Designing an antibody against an acyl carrier protein

The target is an acyl carrier protein from Streptomycetaceae, one of a family of small proteins that hold growing chains during fatty acid and polyketide synthesis. The site spans helices and loops, mixing many acidic side chains with aromatic and small polar ones.

Target sequence: MSTTQIVEKVIELLQVKYGYGTDEVTATTDFEELGFDSLVFVELAVALESDYGVPLSEAEVAETTTVQELAELIEAKTAGHPVTV

Starting antibody Fv: VH: QVQLVQSGAEVKKPGASVKVSCKASGYNFTSHAMHWVRQAPGQGLEWMGTIGINSIGTNYAQKFQGRVSMTRDTSTSTVYMELSSLRYEDTAVYYCARLTRLSSGSSSGGSSYHLAYWGQGTLVTVSS VL: QSVLTQPASVSGSPGQSITISCTGTSSVMGNPKYLSWYQQHPGKAPKLMIYEASKRPSGVSSRFSGSKSGNTASLTISGLQAEDEADYYCFSRAGMNIYVFGGGTKLTVL

Predicted complex (target, then binder):
């Protein structure tokens, strides 16, 4: 799955689960501007680990700042590349 | 010309609630979080909380949990802070301040965050 | 009580340099991208003076500089002037989308 496809899936998840509008979240929208707390990062990690079948911790998700950055992390894990934590 | 214009001064009795407004202009309102900060007379700045670009993303200082509610109205570009069960020590100037982010120039790079833009402040006096 | 500790007051004479410290835990001070300094004159809203621990926004005098060493940030004002007499606050992130101000430092110019 390409990074672009992963970005689209993460944005869709945020829209469906948290009610963000189509103009509120893009690939470069900052998680700090979205007001995410640690519970949101836990829920994202659980959902995305299930969707992509890769180990993904809350701490790893919380180290990312944008949807693009999170998608790159997931893409690297699905390709079997080691990721720095 | 980012501007944050707050509602006027208020006098409240102990036990009442107050709702302060902050009308934003000069930027894309849906792209930036808003912080609330208060300052009691002769005291320092006290961070109260933040509301993200969607009302779901609220985060409050533990001291105000259960008494503060922050909301936003995109149609009027206005954020609100409501403080309930007012006490004499809630007498303060209340500020809104917009979160400002500067990126490192890449999607995988870091960002820095600060409060570059402030409202003029709203005096809330709690008095019997 | 604040997790960011500042001296309550500092003083200096015109033309001198002074430094205001801000100390916290490694978790609060470890990431400079959240660390900023604010100046406040009586009756006015705070004004951003330093962001990202050491960067100066447009319109802020080069007499103001910031640095961080370990868990202590420093705001330095060189060539002290009467208008620098104000309260100064450090600000950082204490948790995910949870922020804190230091207790503030009153600068007196004698």
């Amino acid at each position: 799955m390409s990074t672009t496809q992963i970005v689209e899936k993460v944005i869709e998840l945020l829209q469906v689960k948290y009610g963000y509008g189509t103009d509120e979240v893009t690939a470069t929208t900052d998680f700090e501007e979205l007001g995410f707390d640690s519970l949101v990062f836990v829920e994202l990690a659980v959902a995305l680990e299930s969707d992509y079948g890769v180990p993904l911790s809350e701490a790893e998700v919380a180290e990312t700042t944008t949807v693009q950055e999170l998608a790159e992390l997931i893409e690297a894990k699905t390709a079997g590349h080691p990721v720095t934590v | 010309q980012v501007q944050l214009v707050q509602s006027g001064a208020e006098v409240k009795k102990p036990g009442a609630s107050v709702k302060v407004s902050c009308k934003a202009s000069g930027y894309n309102f849906t792209s930036h979080a808003m912080h609330w900060v208060r300052q009691a007379p002769g005291q320092g700045l006290e961070w109260m909380g933040t509301i993200g670009i969607n009302s779901i993303g609220t985060n409050y200082a533990q001291k105000f949990q259960g008494r503060v509610s922050m909301t936003r109205d995109t149609s009027t570009s206005t954020v609100y802070m409501e403080l309930s069960s007012l006490r004499y020590e809630d007498t303060a100037v209340y500020y809104c301040a917009r979160l400002t982010r500067l990126s490192s120039g890449s999607s995988s790079g870091g960002s820095s965050y600060h409060l570059a833009y402030w409202g003029q402040g709203t005096l809330v006096t709690v008095s019997s | 009580q604040s997790v960011l500790t500042q001296p309550a007051s500092v003083s200096g004479s015109p033309g001198q340099s002074i430094t205001i410290s801000c100390t916290g835990t490694s978790s609060v001070m470890g990431n400079p991208k959240y660390l900023s300094w604010y100046q406040q004159h009586p009756g006015k809203a705070p004004k951003l003076m330093i962001y990202e621990a050491s960067k100066r926004p447009s319109g802020v005098s080069s007499r103001f500089s910031g640095s961080k060493s370990g868990n202590t940030a420093s705001l330095t004002i060189s060539g002290l002037q009467a208008e620098d007499e104000a309260d100064y606050y450090c600000f950082s992130r204490a948790g995910m989308n949870i922020y804190v101000f230091g207790g503030g430092t009153k600068l007196t110019v004698l």

Heavy-chain residues are marked H:, light-chain residues L:, and target residues have no prefix. Numbering is sequential along each chain. All structures and effects here come from computation, and none was measured. Each variant is made from and compared with the parent sequence, the best design so far.

What does L:Asn97→Val + L:Tyr99→Val do? In CDR-L3, L:Asn97 hydrogen-bonds to the backbone of Glu32 and Phe36, and L:Tyr99 hydrogen-bonds to Glu32. The variant is predicted to bind worse, and its position on the target is uncertain. Valine side chains cannot form hydrogen bonds, which may explain the loss, though the two effects cannot be separated.

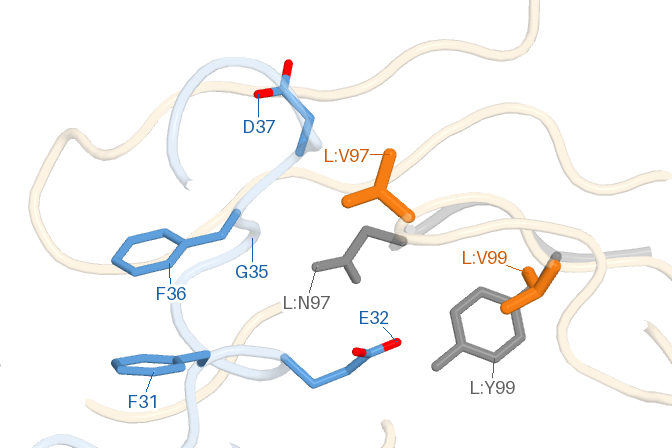
L:Asn97→Val + L:Tyr99→Val overlaid on the parent pose near Glu32, Gly35 and Phe36, with old side chains gray, new ones orange and target residues blue. In every panel, a dashed line is a polar contact in that particular model; the text goes by what most predictions agree on, which may be fewer bonds.

H:Tyr113, in CDR-H3, hydrogen-bonds to Asp30 and lies against Asp30 and Glu32. How does H:Tyr113→Lys fare? Computed binding goes down, with no reliable placement of the antibody. A positive charge looks attractive beside these acids, but a flexible lysine probably cannot replace the broad face and well-placed hydroxyl of the ring.

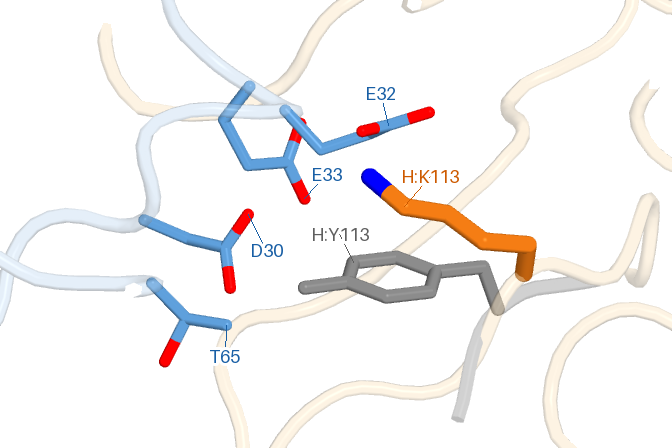
H:Tyr113→Lys overlaid on the parent pose, near Asp30 and Glu32.

What follows from H:Arg101→Lys + L:Arg93→Pro? The heavy-chain arginine forms a salt bridge with Asp30, and the light-chain one with Glu32. The pair is predicted to diminish binding and leaves the new contacts undetermined. Lysine keeps its charge with a shorter reach, while proline removes a charge and constrains the backbone. Either could be responsible.

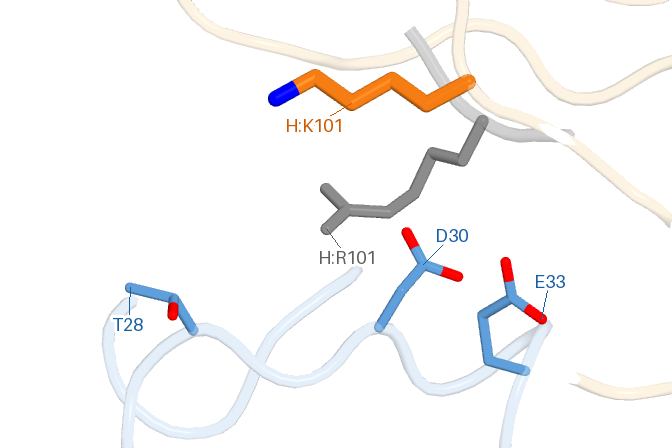
H:Arg101→Lys overlaid on the parent pose, near Thr28, Asp30 and Glu33.

H:Gly57, in CDR-H2, only grazes Leu34 and Gly35. What is the effect of H:Gly57→Ala? Predicted binding is essentially unchanged, and the parent sequence stays. The new methyl group rests against Gly35, so there seems to be room for a side chain, although one this small adds little.

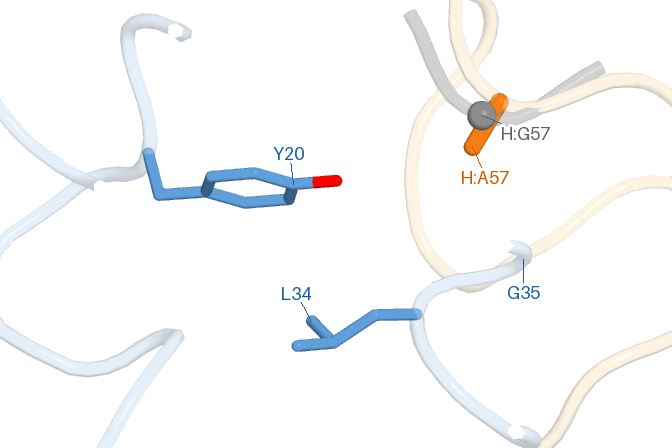
H:Gly57→Ala beside Tyr20, Leu34 and Gly35.

How does H:Gly109→Met + H:Tyr113→Asn compare? H:Gly109 makes marginal contact with Glu69, while H:Tyr113 sits on Asp30 and Glu32. This variant is predicted to bind more weakly, and no dependable binding geometry emerges. Asparagine can hydrogen-bond but lacks tyrosine's reach and surface, a plausible cost, though the methionine may also contribute.

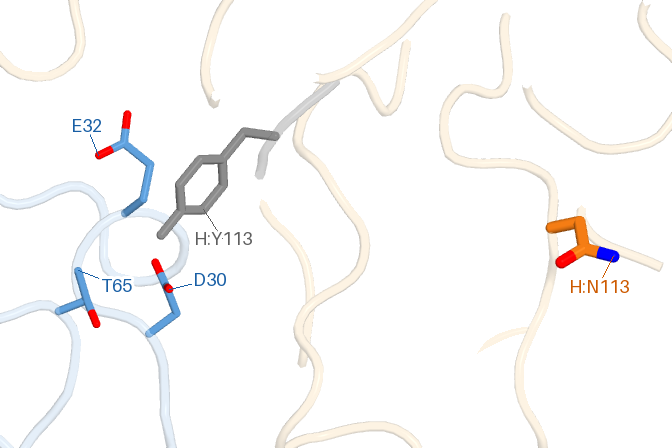
H:Tyr113→Asn overlaid on the parent pose, near Asp30, Glu32 and Thr65.

What about H:Tyr113→Asp alone, replacing the same contacts with Asp30 and Glu32? It is expected to hurt, and the modelled complex is again uncertain. Aspartate removes the ring and would bring a negative charge close to the target's carboxylates. Taken with the lysine result, this suggests that tyrosine's shape matters here whatever the charge of its substitute.

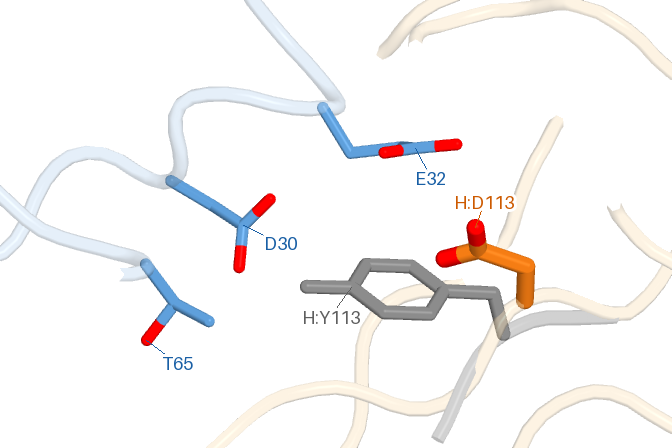
H:Tyr113→Asp overlaid on the parent pose, near Asp30 and Glu32.

H:Asn54 touches Tyr20 and hydrogen-bonds to Glu24, whereas H:Ser108 has no lasting contact with the target. What happens with H:Asn54→Lys + H:Ser108→Tyr? Computed binding falls, and the new side chains cannot be placed with confidence. Lysine may be too long to reproduce asparagine's bond to Glu24, or the tyrosine may disturb CDR-H3.

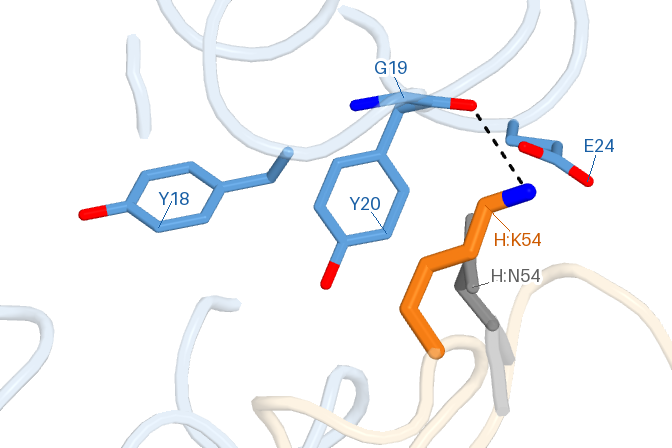
H:Asn54→Lys near Tyr18, Tyr20 and Glu24.

What comes of H:Gly109→Pro + L:Tyr99→Lys? The glycine brushes Glu69, and the tyrosine donates a hydrogen bond to Glu32. The combination is predicted to boost binding and becomes the parent sequence. L:Lys99 forms a salt bridge with Glu32, while H:Pro109 only skims Thr66 and Glu69. The antibody also shifts, bringing H:Ile53 against Tyr20 and L:Met96 against Phe31, and breaking the salt bridge from H:Arg101 to Asp30. The new charge pair is the likeliest benefit, although neither replacement is tested alone.

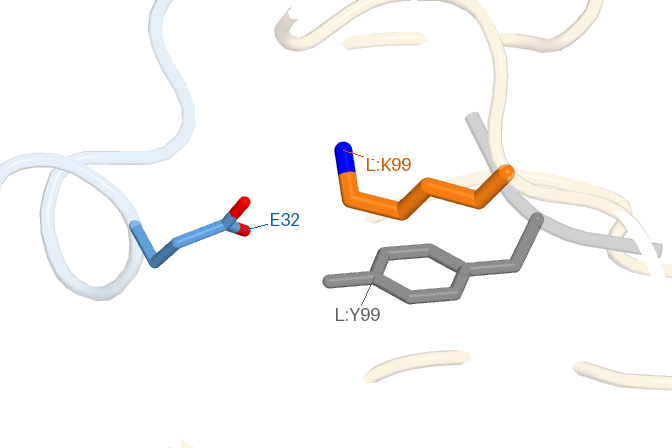
L:Tyr99→Lys beside Glu32.

H:Ala33, in CDR-H1, fits against Glu33 and makes a backbone hydrogen bond to it, while H:Gly57 lies at the edge of Leu34 and Gly35. How does H:Ala33→His + H:Gly57→Phe perform? It is predicted to bind far worse, with no trustworthy pose. Both replacements add bulk. Histidine could crowd the close approach to Glu33, but this variant alone cannot show which ring is the problem.

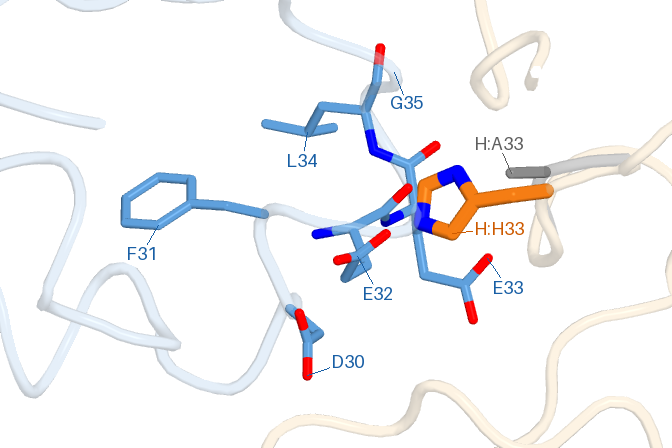
H:Ala33→His overlaid on the parent pose, near Glu32, Glu33 and Leu34.

What is the result of H:Ser31→Gly + H:Gly52→Arg? H:Ser31 lightly touches Glu33, and H:Gly52 sits just off Glu33, Leu34 and Gly35. Computed binding drops sharply, and the arrangement of the complex becomes unclear. A glycine with few contacts may still be needed because it takes up so little space. Arginine may simply not fit there, though the loss of the serine could also matter.

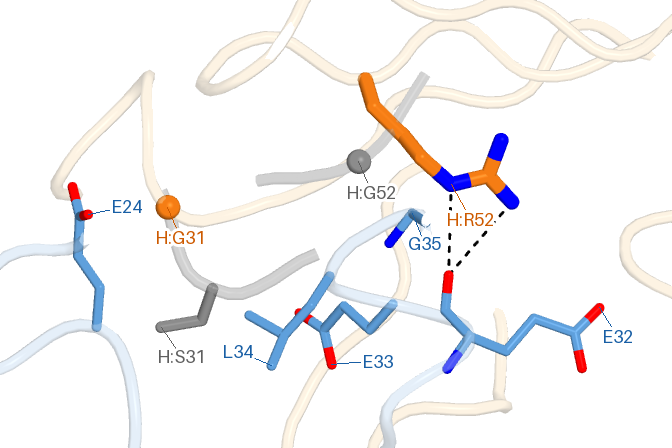
H:Ser31→Gly + H:Gly52→Arg near Glu33, Leu34 and Gly35.

H:Thr50 is in faint contact with Glu32 and Gly35, and L:Met96 nestles against Phe31, Glu32 and Phe41. What does H:Thr50→Gln + L:Met96→Lys change? The variant is predicted to bind more weakly. The glutamine stays as peripheral as the threonine, while the lysine leaves the phenylalanines and only grazes Ala62. The antibody shifts, and H:Ile53 loses its backbone hydrogen bond to Glu33. A charged side chain is probably a poor match for this largely hydrophobic patch.

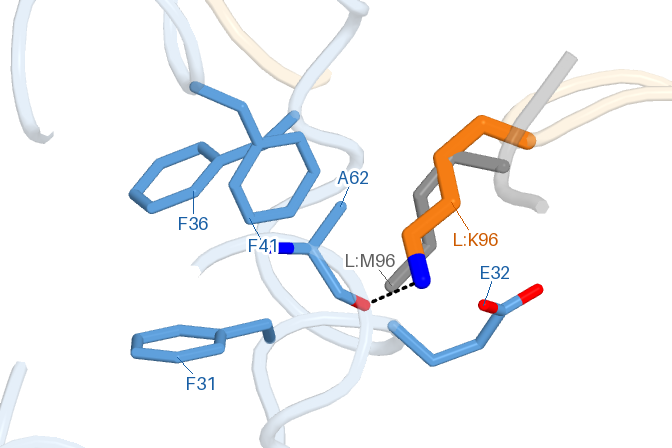
L:Met96→Lys near Phe31, Phe41 and Ala62.

How does H:Gly57→Phe + H:Pro109→Gly fare? The old residues make only light contacts, H:Gly57 with Leu34 and Gly35 and H:Pro109 with Thr66 and Glu69. Computed binding goes up, and this variant is the new parent sequence. H:Phe57 settles against Tyr18, Gly35, Phe36 and Val40, while the restored glycine has no steady partner. The gain probably comes from the ring covering hydrophobic surface that alanine is too short to reach. It also points to H:His33 as the likelier trouble in the earlier pairing with H:Phe57.

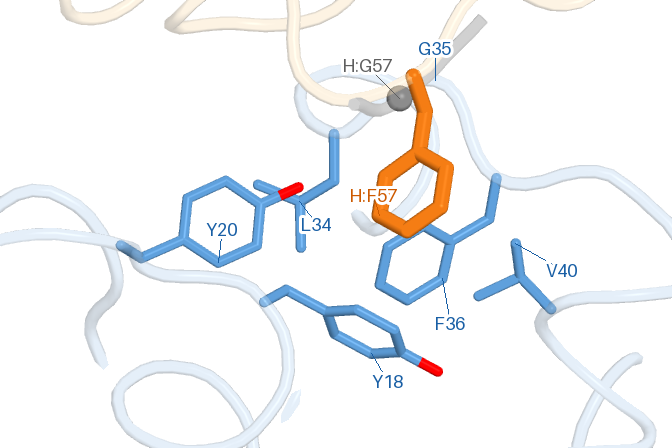
H:Gly57→Phe among Tyr18, Gly35, Phe36 and Val40.

H:Asn54 still hydrogen-bonds to Glu24. What does the similarly sized replacement H:Asn54→Leu do? It is predicted to diminish binding. Leucine touches Glu24 but cannot hydrogen-bond to it, so the carboxylate trades a polar partner for a greasy one. Together with the earlier lysine variant, this suggests a preference for a short polar side chain.

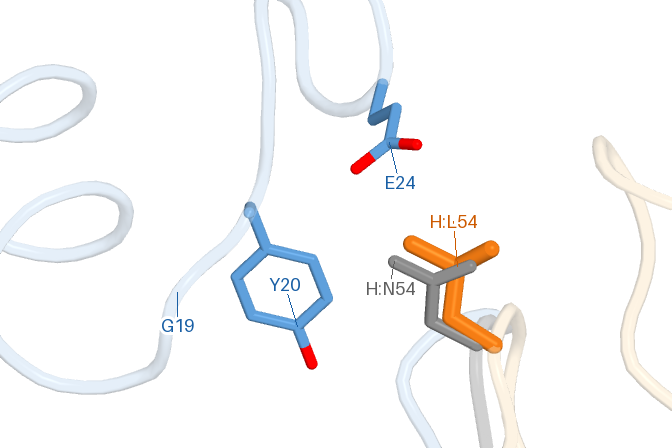
H:Asn54→Leu near Tyr20 and Glu24.

What is the effect of H:Thr58→Val + H:Leu99→Ile? H:Thr58 brushes Gly35 and Asp37, and H:Leu99 leans on Glu32 and Glu33. Computed binding stays about level, so neither replacement is kept. The valine remains marginal, and the isoleucine keeps Glu33 while exchanging Glu32 for Asp30. These swaps preserve size and apparently trade contacts of similar worth.

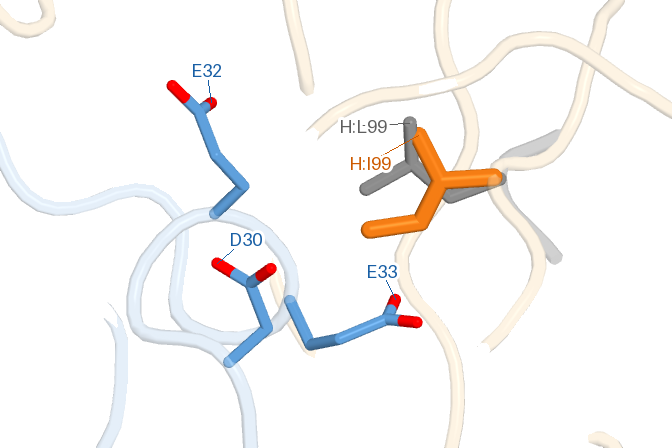
H:Leu99→Ile near Asp30, Glu32 and Glu33.

H:Ile53 rests against Tyr20, Glu24 and Leu34, and its backbone hydrogen-bonds to the backbone of Glu33. How does H:Ile53→Pro compare? It is expected to hurt badly, and no convincing complex is found. Proline has no backbone NH to donate and restricts the shape of the loop, so it probably disrupts both the hydrogen bond and the side-chain fit.

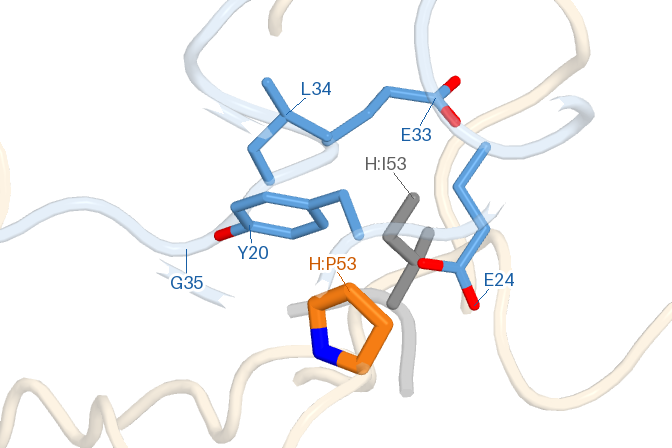
H:Ile53→Pro near Tyr20, Glu24, Glu33 and Leu34.

What happens with H:Phe57→Gly + H:Tyr113→Asp? The phenylalanine covers Tyr18, Gly35, Phe36 and Val40, and in this parent the tyrosine touches Asp30 and hydrogen-bonds to the backbone of Thr28. The variant is predicted to bind worse. Glycine retains only slight contact with Leu34 and Gly35, and aspartate has no stable partner. H:Arg101 gains a salt bridge with Glu33, but H:His32 and H:Asn54 lose their hydrogen bonds to Glu33 and Glu24. The result fits a role for both rings without showing how much each contributes.

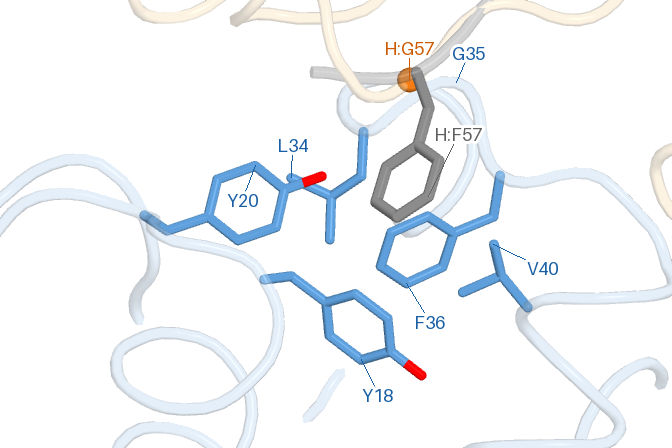
H:Phe57→Gly near Tyr18, Gly35, Phe36 and Val40.

L:Met96 now lies against Phe41 and Ala62. What follows from L:Met96→Tyr? The variant is predicted to bind more tightly and becomes the parent sequence. Tyrosine keeps those contacts, adds Phe31 and Glu32, and hydrogen-bonds to the backbone of Thr64. A few contacts disappear elsewhere, including a hydrogen bond from L:Tyr34 to Thr65. The ring appears to fill the hydrophobic patch better than methionine, with a hydroxyl suited to its polar edge.

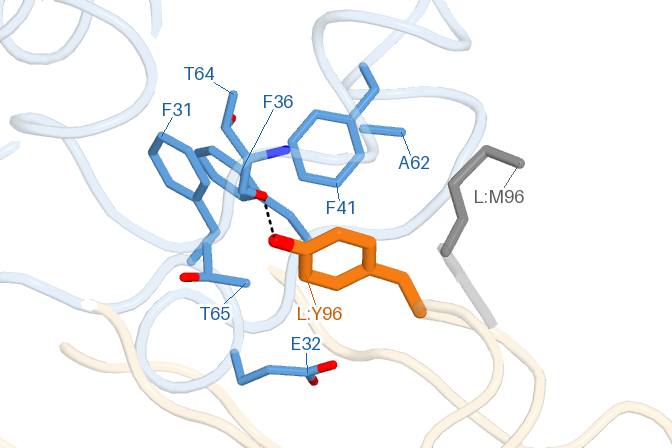
L:Met96→Tyr among Phe31, Phe41, Ala62 and Thr64.

How does H:Ala116→Lys + L:Asn97→Ser perform? H:Ala116 has no regular contact with the target, and L:Asn97 now hydrogen-bonds to Ser38. The pair is predicted to diminish binding greatly. The shorter serine only just reaches Ser38, the lysine finds no target partner, and H:Ser111 loses a hydrogen bond to Asp30. The lost bonds may contribute, and lysine could disturb the base of CDR-H3, but the contacts do not fully explain so large a drop.

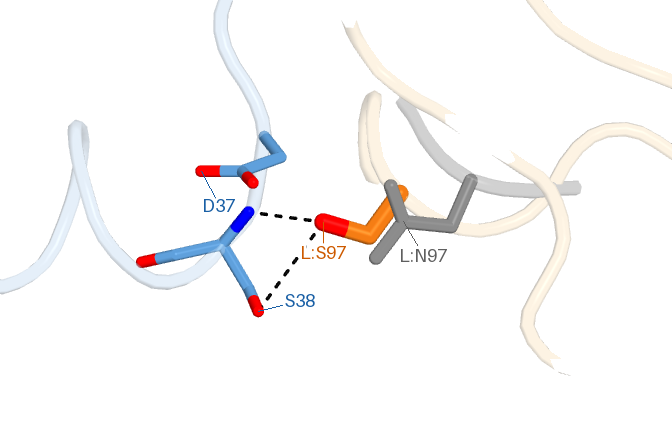
L:Asn97→Ser near Asp37 and Ser38.

The best design overall carries H:Gly57→Phe + L:Met96→Tyr + L:Tyr99→Lys. It is predicted to bind far better than the starting antibody, with moderate confidence in the modelled interface.

Final antibody Fv: VH: QVQLVQSGAEVKKPGASVKVSCKASGYNFTSHAMHWVRQAPGQGLEWMGTIGINSIFTNYAQKFQGRVSMTRDTSTSTVYMELSSLRYEDTAVYYCARLTRLSSGSSSGGSSYHLAYWGQGTLVTVSS VL: QSVLTQPASVSGSPGQSITISCTGTSSVMGNPKYLSWYQQHPGKAPKLMIYEASKRPSGVSSRFSGSKSGNTASLTISGLQAEDEADYYCFSRAGYNIKVFGGGTKLTVL

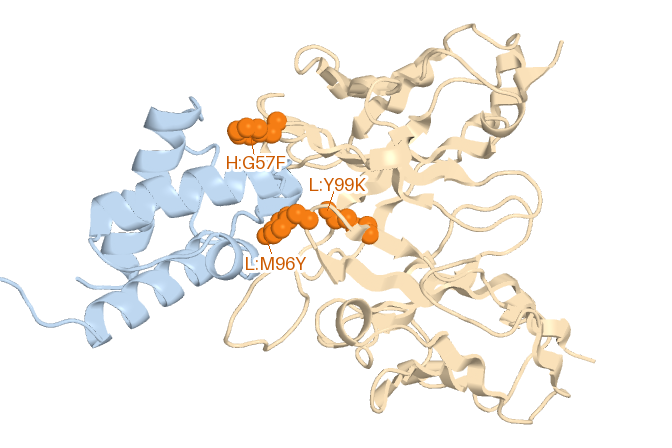
The final complex, with the target pale blue, the antibody pale orange and the side chains that differ from the start shown as orange spheres.

For this target, the predictions favor aromatic side chains on two hydrophobic patches, with well-placed polar partners for the acids between them. Phenylalanine at H:57 covers Tyr18, Phe36 and Val40. Tyrosine at L:96 covers Phe31, Phe41 and Ala62 and bonds to the Thr64 backbone, and it is the only improvement seen as a lone replacement. Glu32 is met by the positive charges of L:Arg93 and L:Lys99 and by the ring of H:Tyr113. Asparagines at H:54 and L:97 supply hydrogen bonds to Glu24 and Ser38. Around Glu33, the predictions favor keeping the backbone bonds of H:Ala33 and H:Ile53, with small residues at H:33 and H:52.

The changes to avoid are proline at H:53, leucine at H:54 and charged substitutes for H:Tyr113. On the weaker evidence of paired replacements, so are bulk at H:33 or H:52, lysine at L:96 and the loss of L:Asn97. Although the site is acidic, added positive charge is not generally predicted to help, and seems useful only where it reaches a carboxylate without displacing a good contact.